# Mutations in a nanobody against a Mucilaginibacter LytTr DNA-binding domain-containing protein

The target is a LytTr DNA-binding domain-containing protein from Mucilaginibacter: MKQLLNFGTDFSLGAEPDNKKIRLVIYKKDLELVCRKTTLMEIKRFLDSTEEKLFKGRLQLLKDHDHILIKAKNEVAGITTRQALYNYLASVS

The starting nanobody, numbered sequentially along its chain: QVQLVESGGGLVQVGGSLRLSCVVSGSVRSILLIGWYRQAPGKRREMVADILPNRRRDYAGSVKGRFTISRDNAKKTSYLQMNNVKPEDTGVYYCRLRSDNEYWGQGTQVTVSS

The predicted pose of the binder on its target:
């Protein structure tokens, strides 16, 4: 089973290789809800920047003080630390 | 409607201890984070400690080993135990709750004196 980042909610985040990109997936109760193709560099740039929001579609990452809020289809899927998100993405790269 | 009420602030001597409480009233459907922030005069409000749904506790580096966050779900209360306090701990301490919405308390003053 692939490693997932669990939020302690009904949702989790997965990341899978997709050619030269990665496919971020939000699962709800183990079913894929939304996905988004990106690169590790794009995510890392966001985490290191002052930008408050990444992505404009159905999967969004938002800065919430010292944390990252994850939204899927207008639902708040979860919240995690910058460190936990970074460590997860590093582990699947 | 959701309300957060802090208590337990006050004057404390350097090296002393103080316990802050935050009582949550009203109905909150899903708590994603409950935590404590502080703001010193002339500084930005900063995170002190919080609890995430996976029960992970995070602390600011300046308070690690001295402060402990906990919660009592039956009493709908979060606590911040402040030990070995320093002058730089002086400030207004705010309780924060994140669900689909964000809620803040009104703050409680902590003043560390020599």
């Amino acid at each position: 089973m692939k490693q997932l980042l669990n939020f302690g909610t009904d949702f989790s985040l997965g990341a899978e290789p997709d050619n030269k990109k990665i496919r971020l997936v939000i699962y709800k109760k183990d079913l894929e809800l939304v996905c988004r193709k990106t690169t590790l560099m794009e995510i890392k740039r966001f985490l290191d920047s002052t930008e408050e929001k990444l992505f404009k579609g159905r999967l969004q990452l938002l800065k919430d003080h010292d944390h990252i809020l994850i939204k899927a289809k207008n639902e708040v899927a979860g919240i995690t630390t910058r460190q936990a998100l970074y460590n997860y993405l590093a582990s699947v790269s | 409607q959701v309300q957060l009420v802090e208590s337990g602030g006050g004057l404390v001597q350097v090296g002393g201890s103080l316990r802050l409480s935050c009582v949550v009233s009203g109905s909150v459907r899903s708590i994603l984070l409950i935590g404590w922030y502080r703001q010193a005069p002339g500084k930005r409000r900063e995170m002190v400690a919080d609890i995430l749904p996976n029960r992970r506790r995070d602390y600011a580096g300046s308070v690690k080993g001295r402060f402990t966050i906990s919660r009592d779900n039956a009493k709908k209360t979060s606590y911040l135990q402040m030990n070995n306090v320093k002058p730089e701990d002086t400030g207004v301490y705010y309780c924060r709750l994140r669900s689909d919405n964000e809620y803040w308390g009104q703050g409680t003053q902590v003043t560390v004196s020599s």

All structures and binding effects described here are computed, and none has been measured.

## Leu33→Tyr and Arg98→Lys

This mutant is a poorer predicted binder than the starting nanobody, which remains the working design. Originally, Leu33 in CDR1 rests against target His67, and Arg98 in CDR3 forms a salt bridge with target Asp64. The mutant cannot be placed reliably, so either the bulkier ring or the shorter cation could be responsible.

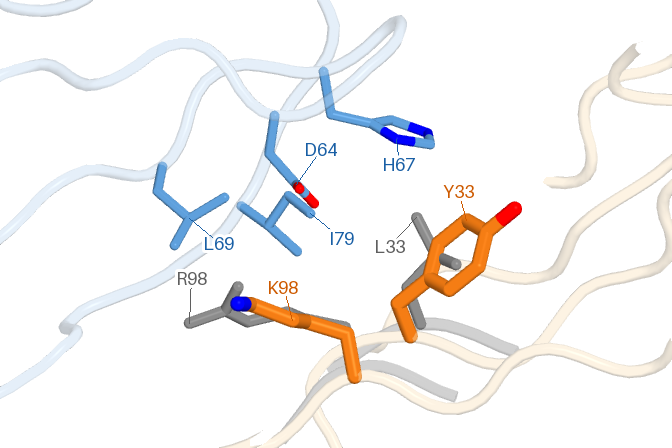
Leu33→Tyr and Arg98→Lys near Asp64, His67, Leu69 and Ile79, with old side chains gray, new ones orange and target residues blue. These views use one predicted model apiece and draw its polar contacts as dashes; some don't hold up in repeat predictions, and the text doesn't count them.

## Leu32→Glu and Glu102→Lys

The calculation disfavors this pair and finds no dependable binding mode. Leu32 in CDR1 had covered target Val76, while Glu102 in CDR3 hydrogen-bonded to target His65 close to the like-charged Asp64. Lysine should relieve that repulsion, but a carboxylate against valine may cost more.

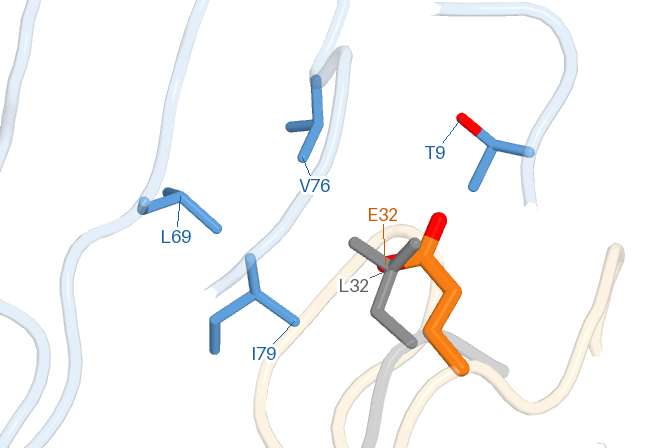
Leu32→Glu, overlaid on the earlier pose, near target Leu69, Val76 and Ile79.

## Asn54→Ser and Arg96→Tyr

Predicted affinity is lower. Asn54 in CDR2 only grazes target Phe7 and Gly8, whereas Arg96 in CDR3 pairs with target Asp64 and lies against His65. Losing that charge is the likelier cause, though the mutant's placement is too uncertain to tell.

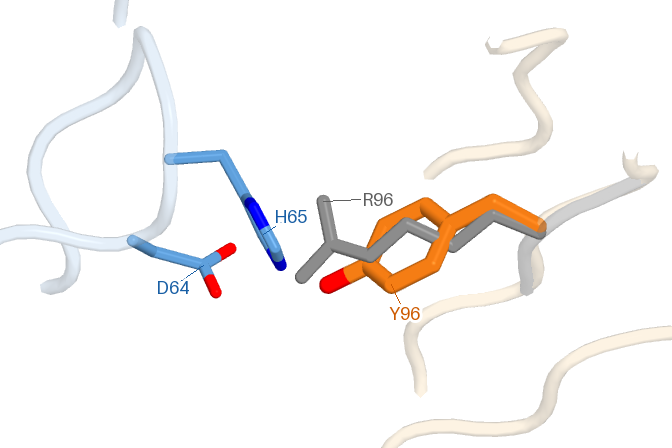
Arg96→Tyr, overlaid on the earlier pose, beside target Asp64 and His65.

## Asn54→Ser and Arg96→Met

Here the predicted loss is large, again without a trustworthy pose. Methionine resembles arginine's flexible stem but cannot form its salt bridge with target Asp64. Both this mutant and the previous one carry Ser54, so methionine appears less suitable than tyrosine at 96, while serine's own effect remains unknown.

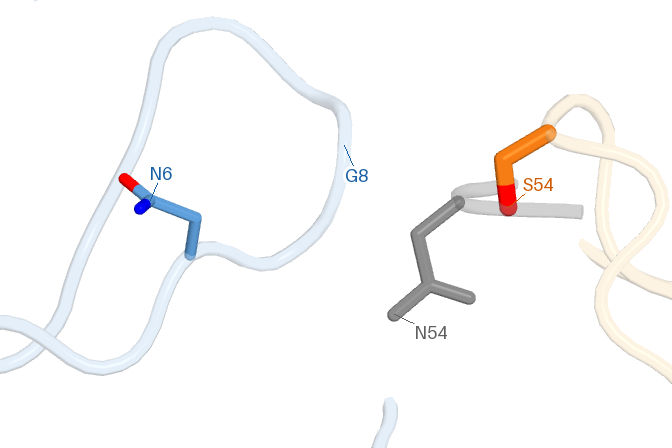
Asn54→Ser, overlaid on the earlier pose, near target Asn6 and Gly8.

## Asp58→Asn

This mutation brings a predicted gain and enters the working design. Old and new side chains alike just brush target His67 and Thr81 from the CDR2 region, so the contacts do not explain it. Removing a negative charge on the same side of the interface as target Asp64 and Asp66 may help.

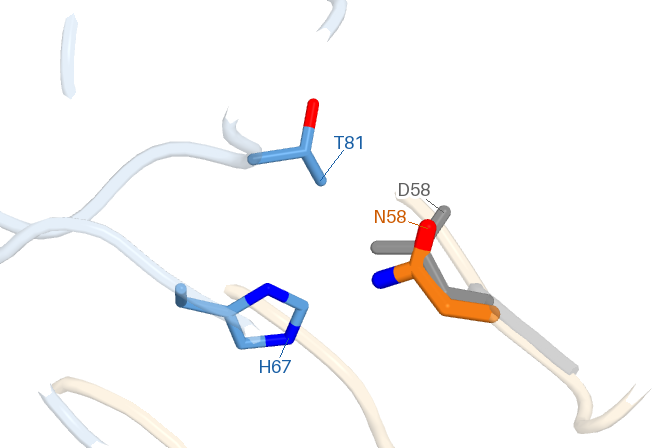
Asp58→Asn beside target His67 and Thr81.

## Leu52→Phe and Asn58→Tyr

Predicted affinity is essentially unchanged, and neither mutation is kept. In the working design, Leu52 in CDR2 skims target His67, Ile79, Thr80 and Thr81. Phe52 presses on His67, Ile79 and Thr81, and Tyr58 turns light contact with His67 and Thr81 into firm packing. The rings evidently fit, but the extra contact brings no net benefit.

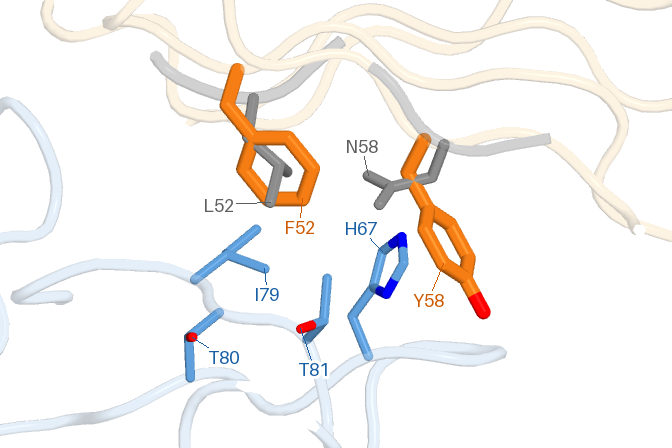
Leu52→Phe and Asn58→Tyr against target His67, Ile79, Thr80 and Thr81.

## Leu52→Asn

By the model, this mutant is less likely to bind. Asn52 gives up leucine's light contacts, and new packing of binder Leu33 on target His67 and Ile79 does not compensate. The two side chains are similar in size, which suggests that nonpolar character matters beside Ile79.

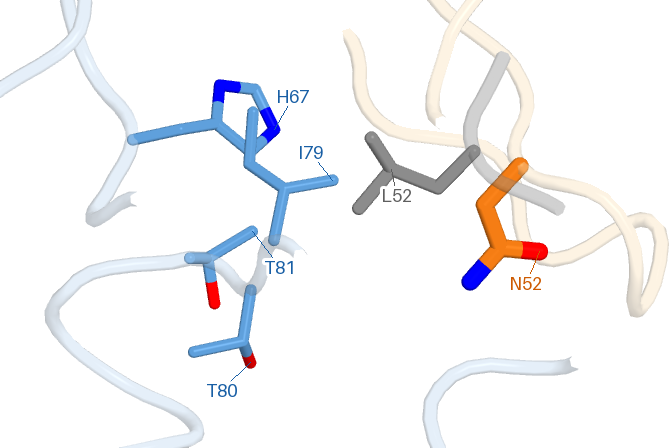
Leu52→Asn near target His67, Ile79, Thr80 and Thr81.

## Asp50→Glu and Asp100→Val

The result is a predicted loss. Glu50 in CDR2 keeps aspartate's hydrogen bond and packing with target His67, and Val100 in CDR3 stays as marginal to target Val76 as Asp100 was. Binder Pro53 and Asn54 gain contact with target Thr9 and Gly8, but framework Tyr37 leaves target His65. The longer acid may shift the nanobody, although Val100 could also contribute.

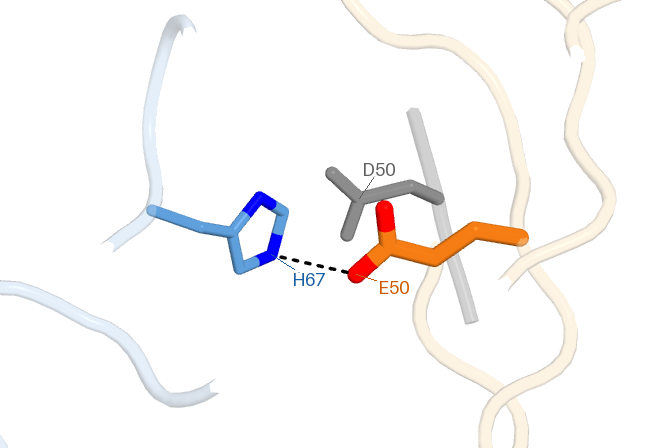
Asp50→Glu beside target His67.

## Leu52→Ile

The calculation rates this about level with the working design, so leucine stays. Isoleucine trades several glancing contacts for closer packing on target Ile79 and Thr80, and binder Leu33 also meets Ile79. Position 52 seems to tolerate different hydrophobic shapes.

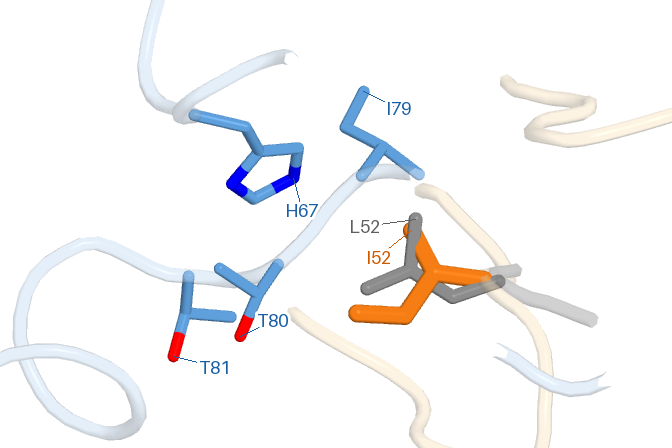
Leu52→Ile near target His67, Ile79, Thr80 and Thr81.

## Arg98→Tyr and Asp100→Asn

This pair makes a poorer predicted binder. Tyr98 preserves arginine's packing on target Leu69 and adds Ile79, but forfeits the salt bridge to Asp64. Asn100 loses aspartate's faint contact with target Val76. Binder Leu32 and Leu52 also close onto Ile79, so the added packing apparently cannot offset what the two mutations remove.

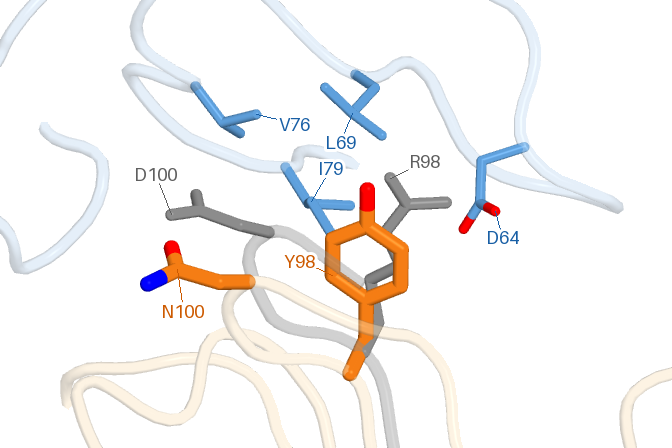
Arg98→Tyr and Asp100→Asn near target Asp64, Leu69, Val76 and Ile79.

## Asp50→Ser

Predicted affinity drops. Serine still hydrogen-bonds to target His67 but no longer packs against it, and binder Tyr37 again loses target His65. Binder Leu33 gains contact with His67 and Ile79, and Asn54 bonds to the target backbone at Asn6. A hydrogen bond alone seems insufficient at 50, where aspartate's length and charge may both count.

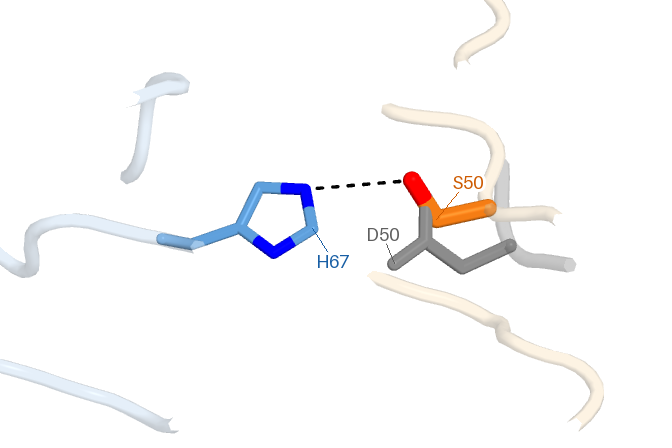
Asp50→Ser beside target His67.

## Leu32→Trp and Asp50→Asn

This mutant is strongly disfavored by the calculation and has no reliable docked position. Tryptophan may crowd the spot where leucine meets target Val76, while asparagine removes the charge from the partner of target His67. Their effects cannot be separated.

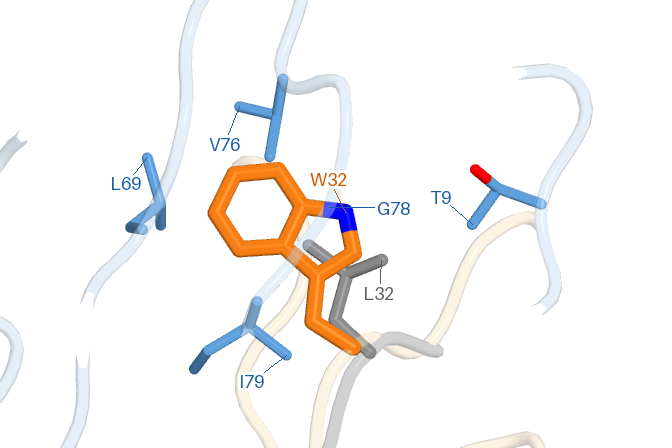
Leu32→Trp, overlaid on the earlier pose, near target Val76, Gly78 and Ile79.

## Leu33→Glu

This single mutation causes a large predicted loss. Leu33 lies only loosely against target His67 and Ile79, and glutamate retains just the slight His67 contact. So small a change in contacts hardly accounts for the outcome. More plausibly, a carboxylate is costly to shield from water beside Ile79.

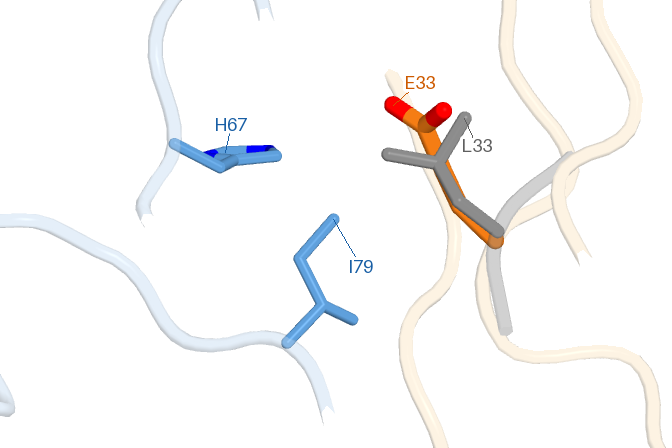
Leu33→Glu near target His67 and Ile79.

## Asn54→Asp and Arg56→Leu

There is no clear predicted gain or loss, and the working design stands. Asp54 extends asparagine's fleeting contact with target Asn6 to Phe7 and Gly8. Leu56, also in CDR2, grazes target Thr81 as arginine did, while binder Leu52 settles onto Ile79. Both mutated side chains remain peripheral, which may explain the tolerance.

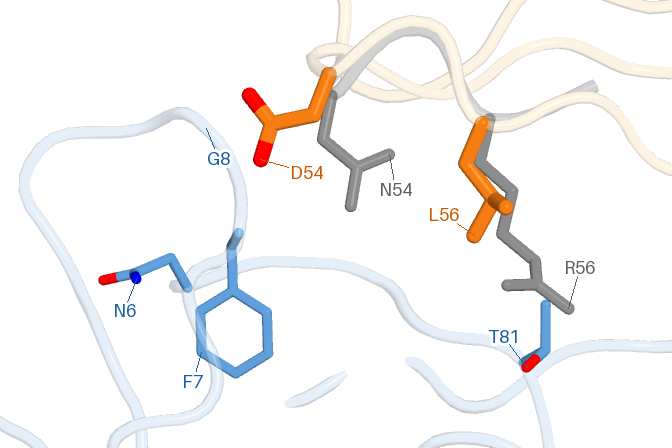
Asn54→Asp and Arg56→Leu near target Asn6, Phe7, Gly8 and Thr81.

## Arg96→Lys and Asp100→Ser

By the model, this mutant is much less likely to bind. Lys96 keeps the salt bridge to target Asp64 and hydrogen-bonds to His65, where arginine had packed. Ser100, like aspartate, scarcely reaches target Val76, and binder Leu33 gains packing on His67 and Ile79. Arginine's flat guanidinium may offer something beyond charge, but serine's share of the loss is unresolved.

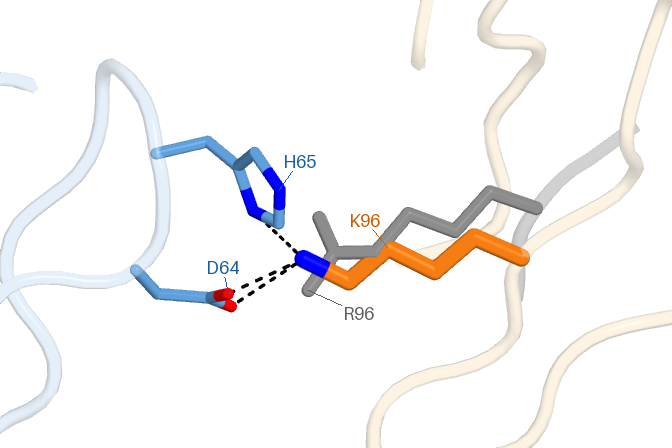
Arg96→Lys beside target Asp64 and His65.

## Leu32→Gln and Leu52→Ile

The pair is disfavored by the calculation. Gln32 keeps leucine's packing on target Val76, adds Ile79 and hydrogen-bonds to the Val76 backbone, as binder Asp100 now does too. Ile52 contacts the target only lightly. Since Leu52→Ile alone was neutral, glutamine is the probable cause, perhaps because its new bond does not repay burying an amide on a hydrophobic patch.

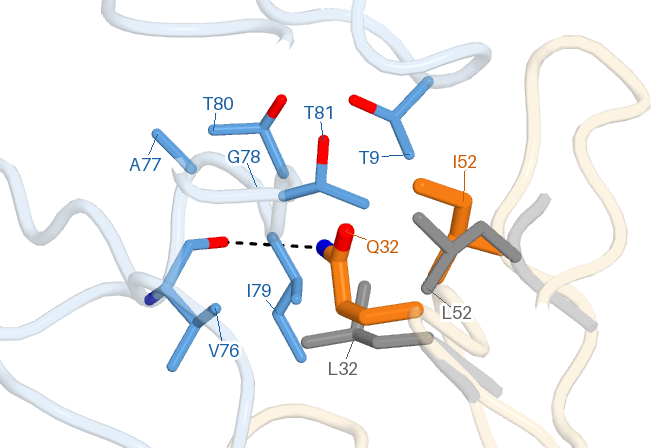
Leu32→Gln and Leu52→Ile along target Val76 to Thr81.

## Arg56→Leu and Asp100→Gln

This mutant is a better predicted binder and becomes the working design. Leu56 loses arginine's slight contact with target Thr81. The longer Gln100 packs on target Val76 and hydrogen-bonds to its backbone, where aspartate hardly reached. Binder Leu32, Leu33 and Leu52 all close onto target Ile79, though Arg98 loses its salt bridge with Asp64. The contacts point to glutamine, but it is never tested alone.

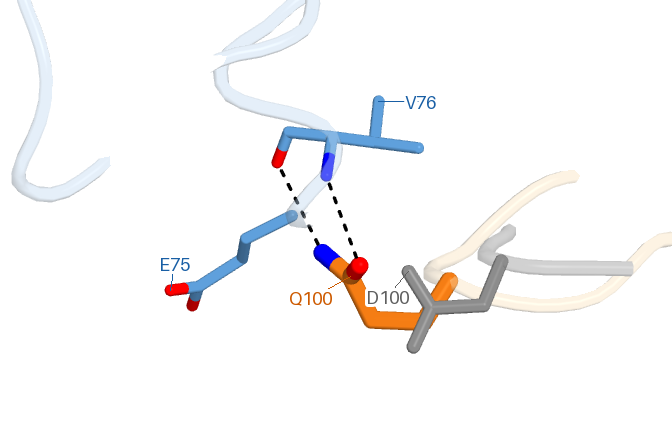
Asp100→Gln beside target Glu75 and Val76.

## Pro53→Ala and Glu102→Ser

The predicted gain is large, and both mutations are kept. Ala53 in CDR2 sits on target Gly8 as proline did, but binder Asn54 now packs on target Phe7 and makes a backbone-to-backbone hydrogen bond with it. Ser102 has no lasting target contact, yet it removes the acid near target Asp64, and binder Arg98 regains its salt bridge. A less constrained loop and reduced repulsion could both contribute.

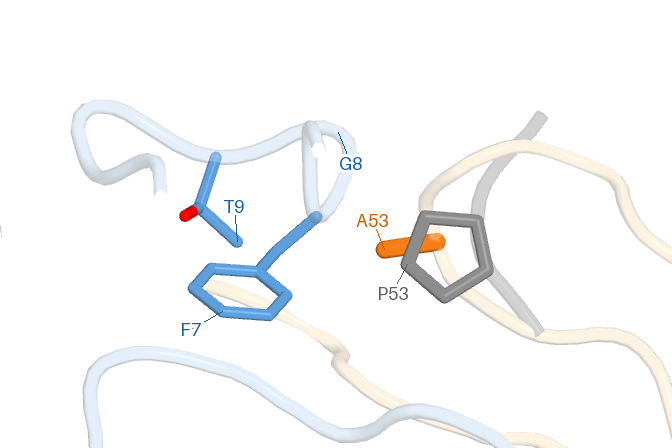
Pro53→Ala beside target Phe7, Gly8 and Thr9.

## The final design and what the target wants

The best design carries Pro53→Ala, Arg56→Leu, Asp58→Asn, Asp100→Gln and Glu102→Ser. It is a much better predicted binder than the start, with a confidently modelled interface.

Final sequence: QVQLVESGGGLVQVGGSLRLSCVVSGSVRSILLIGWYRQAPGKRREMVADILANRLRNYAGSVKGRFTISRDNAKKTSYLQMNNVKPEDTGVYYCRLRSQNSYWGQGTQVTVSS

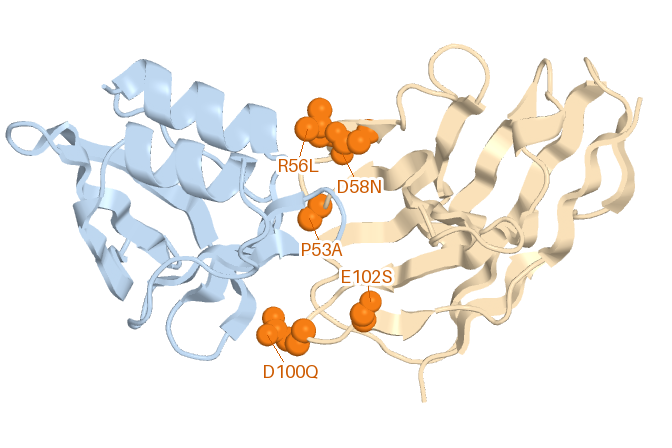
The final complex, with the target pale blue, the binder pale orange and side chains that differ from the start as orange spheres.

Around target Asp64, the predictions favor arginines at binder positions 96 and 98 and a small neutral residue at 102. Framework Tyr37 and Trp104 pack on the neighboring His65, and target His67 is best served by binder Asp50, with Asn58 alongside.

Target Val76 and Ile79 call for hydrophobic side chains, supplied by leucines at binder positions 32, 33 and 52, with isoleucine tolerated at 52. Gln100 and Asn54 add hydrogen bonds to the target backbone, at Val76 and at Asn6 and Phe7 respectively, while Ala53 rests on target Gly8.

The predictions argue against polar or acidic replacements for the three leucines, and against altering Asp50 or either arginine, although the arginines were only changed in pairs with other mutations. Extra contact alone is not enough: each favored mutant removes an acid from the binder while leaving those core residues intact.